An antibody Fv against bacterial acyl carrier protein

The starting design is an antibody Fv that sits with both variable domains against a patch of loops and helices on a bacterial acyl carrier protein. All structures and binding effects described here are computed, and none has been measured.

Target sequence: MTTKEEIFDLIKNKIVEVLPFLNSTLISPESSLRDFGANSIDRMEILLETMEALNAKVPMTEFGKITNIQGIVDLLYQKLHAG

Starting design: VH: EVQLQQSGAELVKPGASVKLSCTASGFDILGFAIHWVKQRPEQGLEWIGRINAVTGKTKYDPKFQGKATITADTSSNTAYLQLSSLTSEDTAVYYCARGEDMAYWGQGTTLTVSS VL: DIVLTQSQKFMSTSVGDRVSVTCKASQNIGFDLAWYQQKPGQSPKALIYSADNRYSGVPDRFTGSGSGTDFTLTISNVQSEDLAEYFCQQDDDDYSTFGGGTKLEIK

Predicted starting complex, target first:
């Protein structure tokens, strides 16, 4: 079972791949992708790459009300374990 | 505990400049945007601008372009707001706030511009 | 530039009442709208994010609703401690703006 911690570590790796100037130790669950200056294309790329690595398929519209990385982790965790 | 501690009240003369500080504890400012907000007496909140400390990039509301300069010193975990060419219109409380959602606010710094 | 309009500058109500604070955006902002409470002499406090999500610790009597251009903060069962000014706010990739504020008085 993929844990929230594993999902978070994966997201951190994808964030640094898209924003290579960023040190992964700065990435907190309370941060948003916009806190790092990610534009809409960057944010889409991070989410799509993360979902691909998890073999998850979640419509982009479900991320629209999420304001931080913890919210992304929680949504992906929920979708992976929904059954 | 996440906290934003702002510098103390300032009394300055018109035409001068001032630099207000906002020191973070419980988190690294490199991981968040830091916003500055102005509130004049008996008036609403005005967004001044933000800095993304990790890139050093800033954005300003057009009415503060040329008035305000936002910087960050990552070694001291502190954001700064510099205001230039002060007038009585700059008399206000100035807040810093953390994050895209501005969920955490400093206590405010009162700036009084008076002859 | 996005303009947020809170058409009511002042509102007066009584303990136990239901009151609604409105905010209108000059263009469609989806659900990217937050609400803040500022009690006299205090810093603003975040209440609602993404139009209708309460922050942890915010009482259930505070409810956000709306999307697009028309947004509402509803306070049910108003309490004396709800004496405050209420601001809507939007934040996009470039700029943030606040509404003009609505001062709520409790009789």
């Amino acid at each position: 079972m993929t844990t929230k911690e594993e999902i978070f570590d994966l997201i951190k790796n994808k964030i640094v791949e898209v924003l290579p100037f960023l040190n992964s130790t700065l990435i907190s669950p309370e941060s948003s992708l916009r806190d790092f200056g990610a534009n809409s294309i960057d944010r889409m790329e991070i989410l799509l790459e993360t979902m691909e690595a998890l073999n998850a398929k979640v419509p982009m519209t479900e991320f629209g009300k999420i304001t931080n990385i913890q919210g992304i982790v929680d949504l992906l965790y929920q979708k992976l374990h929904a059954g | 505990e996440v906290q934003l501690q702002q510098s103390g009240a300032e009394l300055v003369k018109p035409g001068a400049s001032v630099k207000l500080s906002c020191t973070a504890s419980g988190f690294d400012i490199l991981g968040f945007a830091i916003h500055w907000v102005k509130q004049r007496p008996e008036q609403g909140l005005e967004w001044i601008g933000r800095i993304n400390a990790v890139t050093g990039k800033t954005k300003y509301d057009p009415k503060f372009q040329g008035k305000a300069t936002i910087t960050a010193d990552t070694s001291s975990n502190t954001a700064y707001l510099q205001l230039s060419s002060l007038t009585s219109e700059d008399t206000a409380v100035y807040y810093c706030a953390r994050g895209e959602d501005m969920a955490y606010w400093g206590q405010g710094t009162t700036l009084t511009v008076s002859s | 530039d996005i303009v947020l309009t809170q058409s009511q500058k002042f509102m007066s109500t009584s303990v136990g009442d239901r009151v609604s604070v409105t905010c209108k955006a000059s263009q469609n902002i989806g659900f990217d709208l937050a609400w803040y409470q500022q009690k006299p002499g205090q810093s603003p406090k975040a209440l609602i994010y993404s139009a209708d999500n309460r922050y942890s610790g915010v009482p259930d009597r505070f409810t956000g609703s709306g999307s697009g251009t028309d947004f509402t903060l509803t306070i049910s069962n108003v309490q004396s401690e709800d004496l405050a000014e209420y601001f809507c706010q939007q934040d996009d990739d470039d700029y943030s703006t606040f509404g003009g504020g609505t001062k709520l008085e409790i009789k």

Numbering runs sequentially along each chain. Antibody residues are marked VH or VL, and unmarked residues belong to the target. CDR-H1 lies along Leu26, Glu30, Ser31 and Asp35, while CDR-H2 meets the hydrophobic group of Phe21, Leu22 and Phe36. Acidic residues from CDR-H3 and CDR-L3 gather around Arg34, one also reaching Arg43, and other parts of VL cover Lys65 and Thr67. Each mutant is compared with the parent sequence, meaning the best design up to that point.

The first mutation, VH Asn52Gln, is computed to be favorable. In CDR-H2, the asparagine hydrogen bonds to the backbone of both Arg34 and Asp35. Glutamine carries the same amide one carbon farther out and keeps only the bond to Arg34, while VL Asp91 loses its backbone hydrogen bond to that arginine. These losses do not explain the gain, though the longer side chain may sit more comfortably. The mutant becomes the parent sequence.

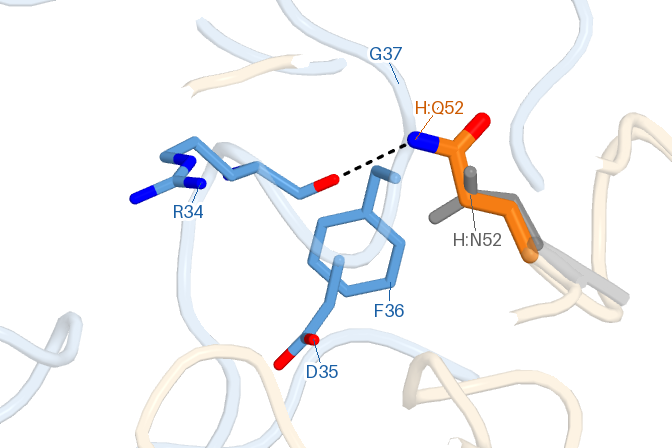
VH Asn52Gln beside Arg34, Asp35, Phe36 and Gly37, with the old side chain in gray, the new one in orange and target residues in blue. Here and below, any dashes link polar atoms that lie close in one sampled model; the discussion ignores those that don't recur across predictions.

VH Phe32Asp is computed to be strongly unfavorable. The CDR-H1 phenylalanine rests against Glu30, Ser31 and Asp35, but the mutant cannot be placed reliably on the target, so its contacts are unknown. Aspartate removes a broad ring and would bring negative charge near two target carboxylates, either of which could be costly.

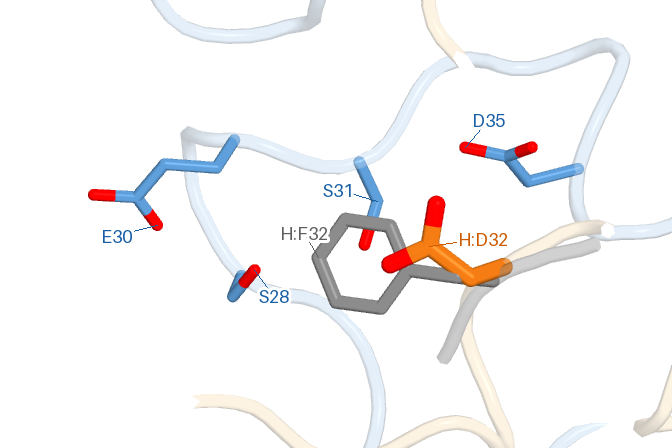
VH Phe32Asp, with the mutant laid onto the earlier pose, near Ser28, Glu30, Ser31 and Asp35.

Together, VH Val54Ile and VL Ser50Asn are computed to be strongly unfavorable. Isoleucine touches Phe21, Leu22 and Phe36 as valine does, and asparagine repeats the serine's contact with Lys65, including the hydrogen bond to its backbone. The unchanged partners offer no explanation. Both side chains grow, so crowding is possible, but the penalty cannot be assigned to either one.

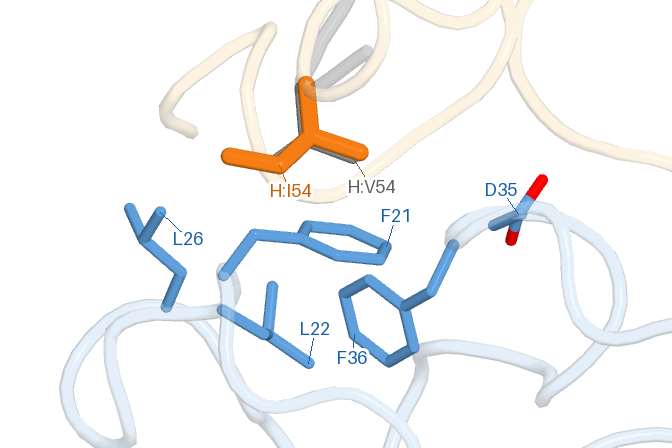
VH Val54Ile among Phe21, Leu22, Leu26, Asp35 and Phe36.

In CDR-L1, VL Phe31His is computed to be unfavorable. Phenylalanine lies against Lys65, whose long aliphatic stem suits a nonpolar face, whereas the smaller, more polar histidine finds no lasting partner. Elsewhere, VH Glu100 loses its hydrogen bond and packing with Ser32 and comes close to the like charge of Asp35. The cost may reflect both the lost lysine contact and this wider disturbance.

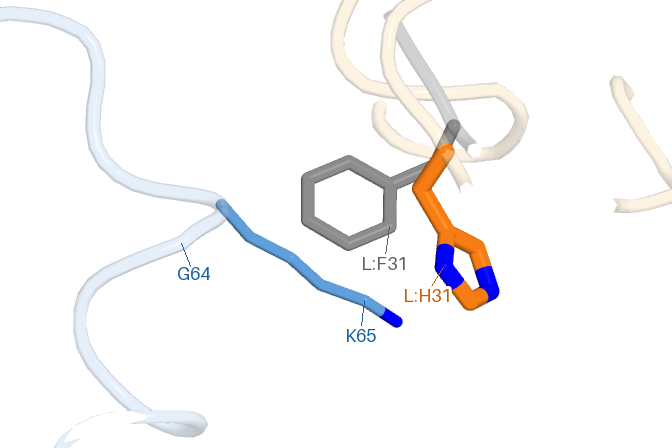
VL Phe31His near Gly64 and Lys65.

The pairing of VH Asp101Asn with VL Tyr95Gly is computed to be favorable. In CDR-H3, the aspartate only grazes Thr67, while asparagine, neutral and able to donate as well as accept, forms a hydrogen bond with it. VL position 95 in CDR-L3 has no persistent target contact as either tyrosine or glycine. The new bond is a plausible source of the gain, but removing the tyrosine could also change how its loop settles. Both mutations enter the parent sequence.

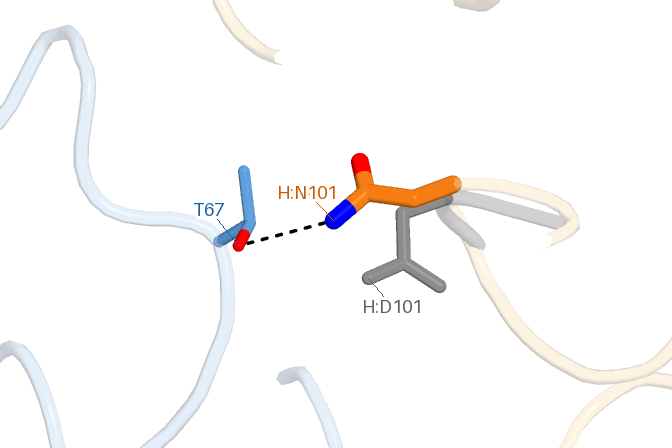
VH Asp101Asn next to Thr67.

VH Phe32Leu is computed to be strongly unfavorable. Where the ring spans Glu30, Ser31 and Asp35, leucine just brushes Asp35. The backbones of VH Gly31 and VH Ala33 lose their hydrogen bonds to Ser31 and Asp35, and VL Asp91 loses its salt bridge with Arg34, although VL Asp93 gains a bond to the Ser40 backbone. Since leucine adds no charge, the ring's size and flat shape seem to matter, perhaps by bracing CDR-H1 against the target.

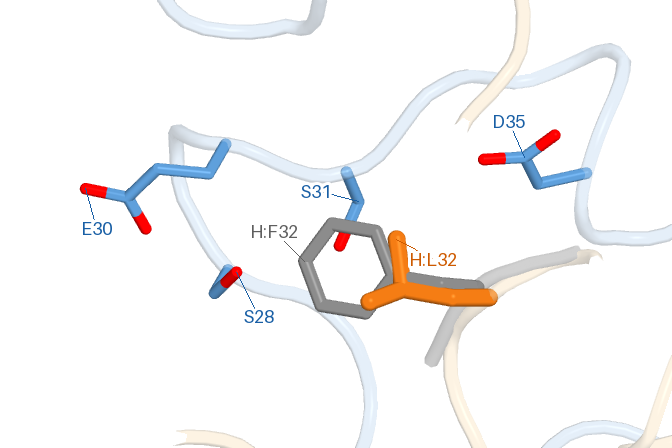
VH Phe32Leu near Ser28, Glu30, Ser31 and Asp35.

For VH Thr55Ala in CDR-H2, the change is computed to be favorable. Alanine keeps the threonine's contact with Phe21 using only a methyl group. Nearby, VH Gln52 now lies against Gly37, and VH Lys57 gains a hydrogen bond to the Gly37 backbone. Trimming the branched side chain probably lets the loop settle closer, so the benefit appears to come through its neighbors. This mutation is carried into the parent sequence.

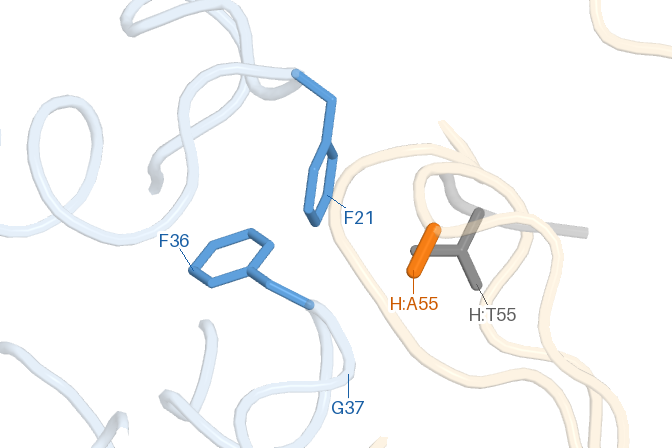
VH Thr55Ala beside Phe21, Phe36 and Gly37.

The mutant combining VH Ala33Leu and VL Asp92Tyr is computed to be strongly unfavorable. In the parent sequence, both positions bond through their backbones, VH Ala33 to Asp35 and VL Asp92 to Arg34. The mutant yields no trustworthy arrangement of the complex. Backbone bonds need a close approach that bulkier side chains could obstruct, but either mutation might be responsible.

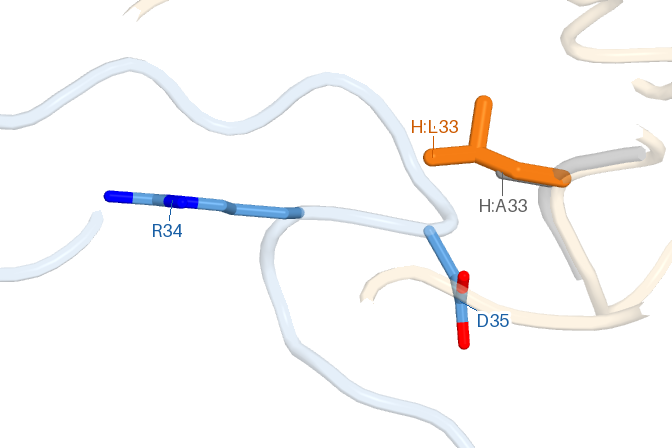
VH Ala33Leu near Arg34 and Asp35.

VH Ala33Ser with VL Tyr49Phe is computed to be about neutral. Serine preserves the alanine's backbone bond to Asp35 and adds another from its hydroxyl. At the VL framework position, phenylalanine rests on Thr67 as tyrosine does. The extra hydrogen bond brings no evident gain, perhaps because it only replaces bonds to water, and the parent sequence is retained.

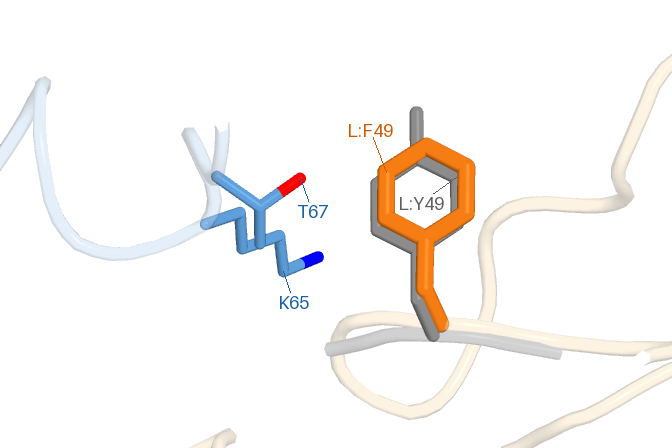
VL Tyr49Phe beside Lys65 and Thr67.

Made again, now alongside VH Ala55, VH Phe32Leu is computed to be strongly unfavorable. Leucine contacts Asp35 but misses Glu30 and Ser31. The bond from VH Gly31 to Ser31 disappears again, as do the contact of VH Asp28 with Leu26 and a salt bridge between VH Arg98 and Glu30, both present in the parent sequence. New contacts join VH Glu100 to Thr67 and VL Asp93 to Asn39, and VL Asp32 forms a salt bridge with Arg34. The Fv seems to shift when the ring is absent, and what it picks up does not compensate.

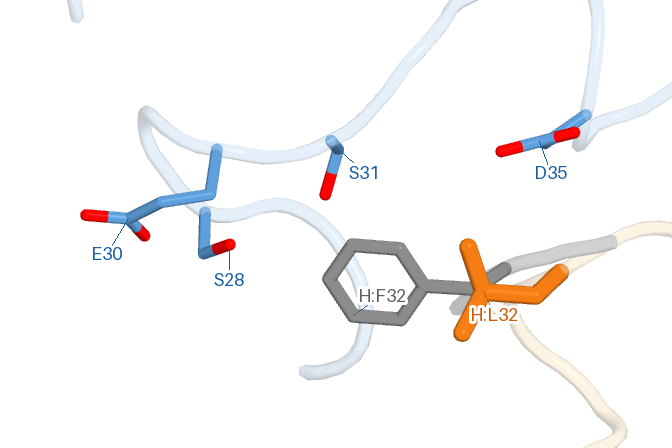
VH Phe32Leu shown with Ser28, Glu30, Ser31 and Asp35.

Two CDR-H3 mutations, VH Glu100Phe and VH Asn101Gln, are together computed to be roughly neutral. The glutamate touches and hydrogen bonds to Ser32 and forms a salt bridge with Arg34. Phenylalanine gives up those interactions but still lies against Arg34 and keeps the backbone bond to Asp35. VL Asp91 also loses its salt bridge with Arg34. Glutamine rests against Thr67, as the asparagine does in the current parent sequence. An aromatic face against arginine may offset the lost charge pairs, although the two mutations cannot be separated. Neither is kept.

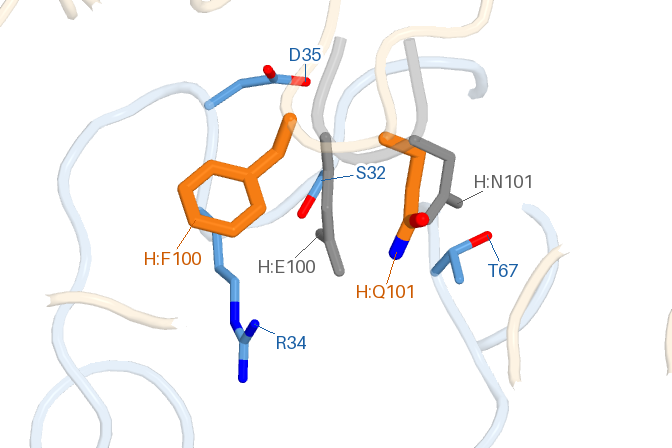
VH Glu100Phe and VH Asn101Gln with Ser32, Arg34, Asp35 and Thr67.

VL Asp93Asn is computed to be unfavorable. This CDR-L3 aspartate forms salt bridges with both Arg34 and Arg43, whereas asparagine makes only glancing contact with them and with Ser40. Because the two side chains are nearly the same size, the comparison points to negative charge as the useful property here.

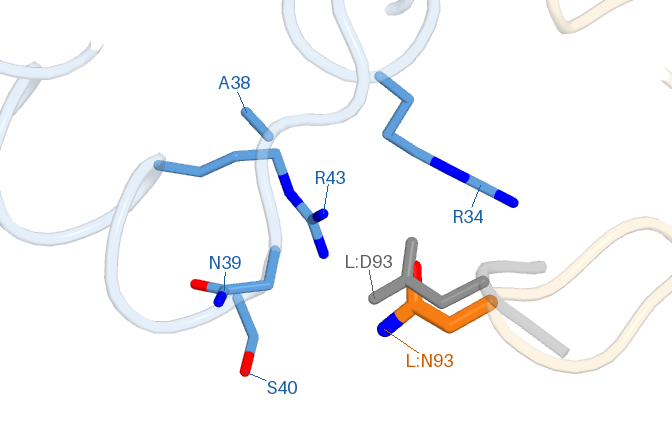
VL Asp93Asn near Arg34, Ala38, Asn39, Ser40 and Arg43.

Introduced together, VH Gln52Met and VL Phe31Asp are computed to be unfavorable. Methionine lacks the amide that bonds glutamine to the Arg34 backbone, and it only skims Arg34, Asp35 and Gly37. The aspartate keeps the phenylalanine's contact with Lys65 and adds a salt bridge. Losing the amide is a plausible cause, but an exposed charge pair may also be a poor trade for a ring, so neither mutation can be judged alone.

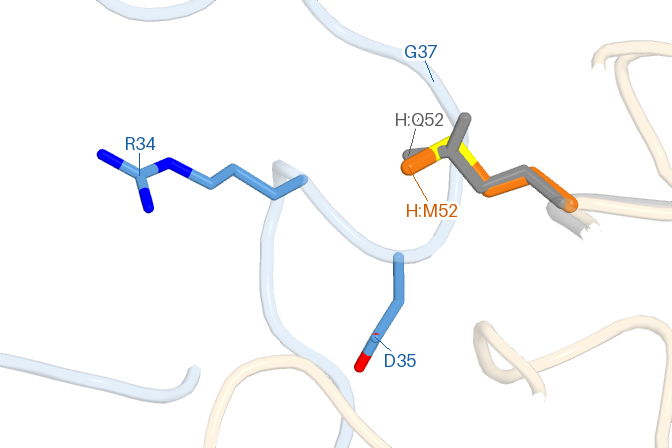
VH Gln52Met near Arg34, Asp35 and Gly37.

On its own, VL Tyr49Phe is computed to be essentially neutral. Either ring lies against Thr67, so the tyrosine hydroxyl appears dispensable. This also suggests that VH Ala33Ser had little effect in the earlier pair. The parent sequence keeps its tyrosine.

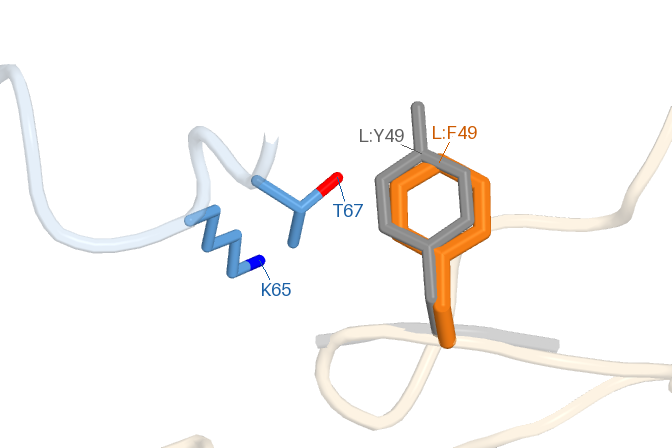
VL Tyr49Phe shown with Lys65 and Thr67.

In CDR-H3, VH Gly99Pro is computed to be unfavorable. Glycine makes marginal contact with Asp35, and proline has no consistent target partner. The larger changes lie elsewhere, as VH Gly31 loses its bond to Ser31, VH Gln52 leaves Gly37, and the salt bridge from VH Arg98 to Glu30 breaks. VL Asp32 gains a salt bridge with Arg34. Proline restricts the backbone far more than glycine does, and it probably alters the loop enough to reseat the Fv.

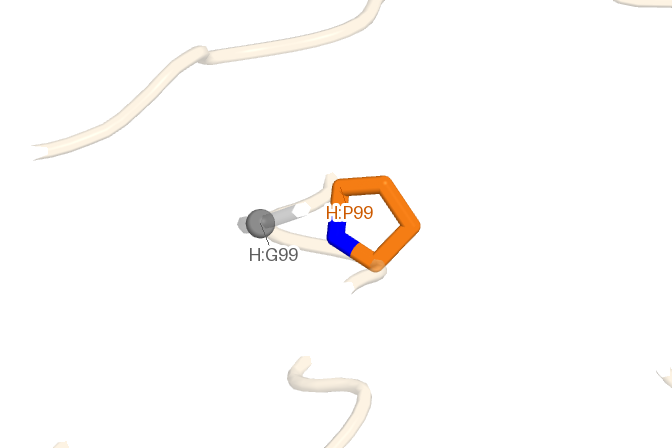
VH Gly99Pro, with the old binder laid onto the new pose and no target residue close enough to be drawn.

VH Gly31Asn combined with VL Asp92Glu is computed to be strongly unfavorable. Asparagine retains the glycine's backbone bond to Ser31 and adds contact with Ser28, but the longer glutamate loses the aspartate's backbone bond to Arg34 and scarcely meets that residue. VH Asp28 and VH Leu30 both leave Leu26, and VH Arg98 parts from Glu30, while VL Asp32 again pairs with Arg34. Added bulk at either site could displace the loops.

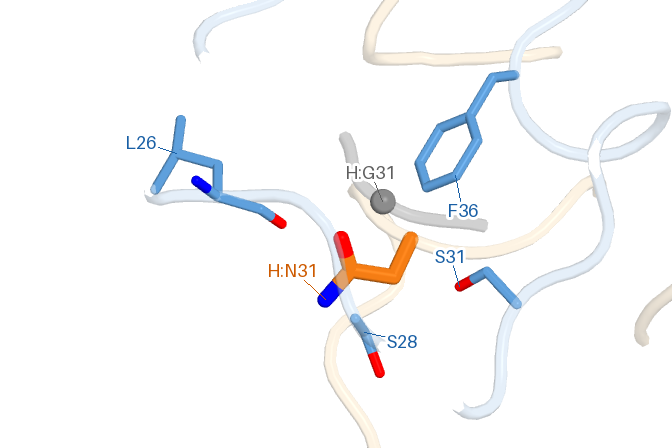
VH Gly31Asn near Leu26, Ser28, Ser31 and Phe36.

The best design overall carries VH Asn52Gln, VH Thr55Ala, VH Asp101Asn and VL Tyr95Gly. It is computed to be much more favorable than the starting design, and its interface is predicted with confidence.

Final design: VH: EVQLQQSGAELVKPGASVKLSCTASGFDILGFAIHWVKQRPEQGLEWIGRIQAVAGKTKYDPKFQGKATITADTSSNTAYLQLSSLTSEDTAVYYCARGENMAYWGQGTTLTVSS VL: DIVLTQSQKFMSTSVGDRVSVTCKASQNIGFDLAWYQQKPGQSPKALIYSADNRYSGVPDRFTGSGSGTDFTLTISNVQSEDLAEYFCQQDDDDGSTFGGGTKLEIK

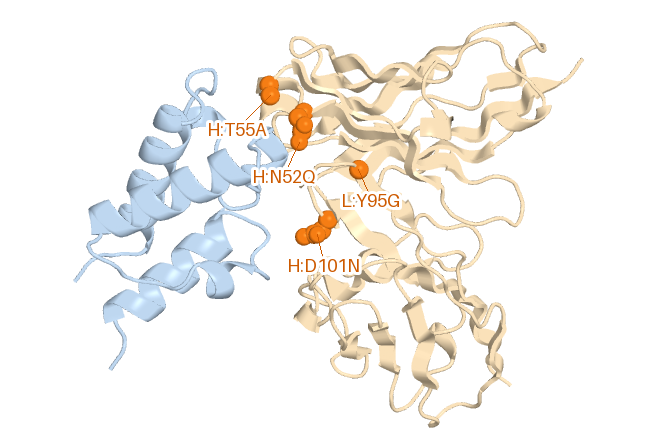
The whole final complex, with the target in pale blue, the Fv in pale orange and side chains that differ from the start as orange spheres.

For this target, the predictions favor an aromatic ring at VH 32 across Glu30, Ser31 and Asp35, and a carboxylate at VL 93 between Arg34 and Arg43. In CDR-H2 they favor glutamine at VH 52 to reach the Arg34 backbone and a small residue at VH 55 beside Phe21, with valine retained at VH 54 against the hydrophobic group. Phenylalanine is preferred to histidine at VL 31 against Lys65, and glycine to proline at VH 99. Near Thr67, either tyrosine or phenylalanine serves at VL 49, and a neutral amide at VH 101 is favored, though its gain is seen only together with glycine at VL 95.

The predictions argue against removing the VH 32 ring, neutralizing VL 93 or stiffening the base of CDR-H3. On the weaker evidence of paired mutations, they also discourage added bulk at VH 31, VH 54, VL 50 and VL 92, or anything much larger than serine at VH 33. An extra hydrogen bond or salt bridge does not by itself improve predicted binding, particularly when the contacts along Leu26, Glu30 and Ser31 are lost in exchange.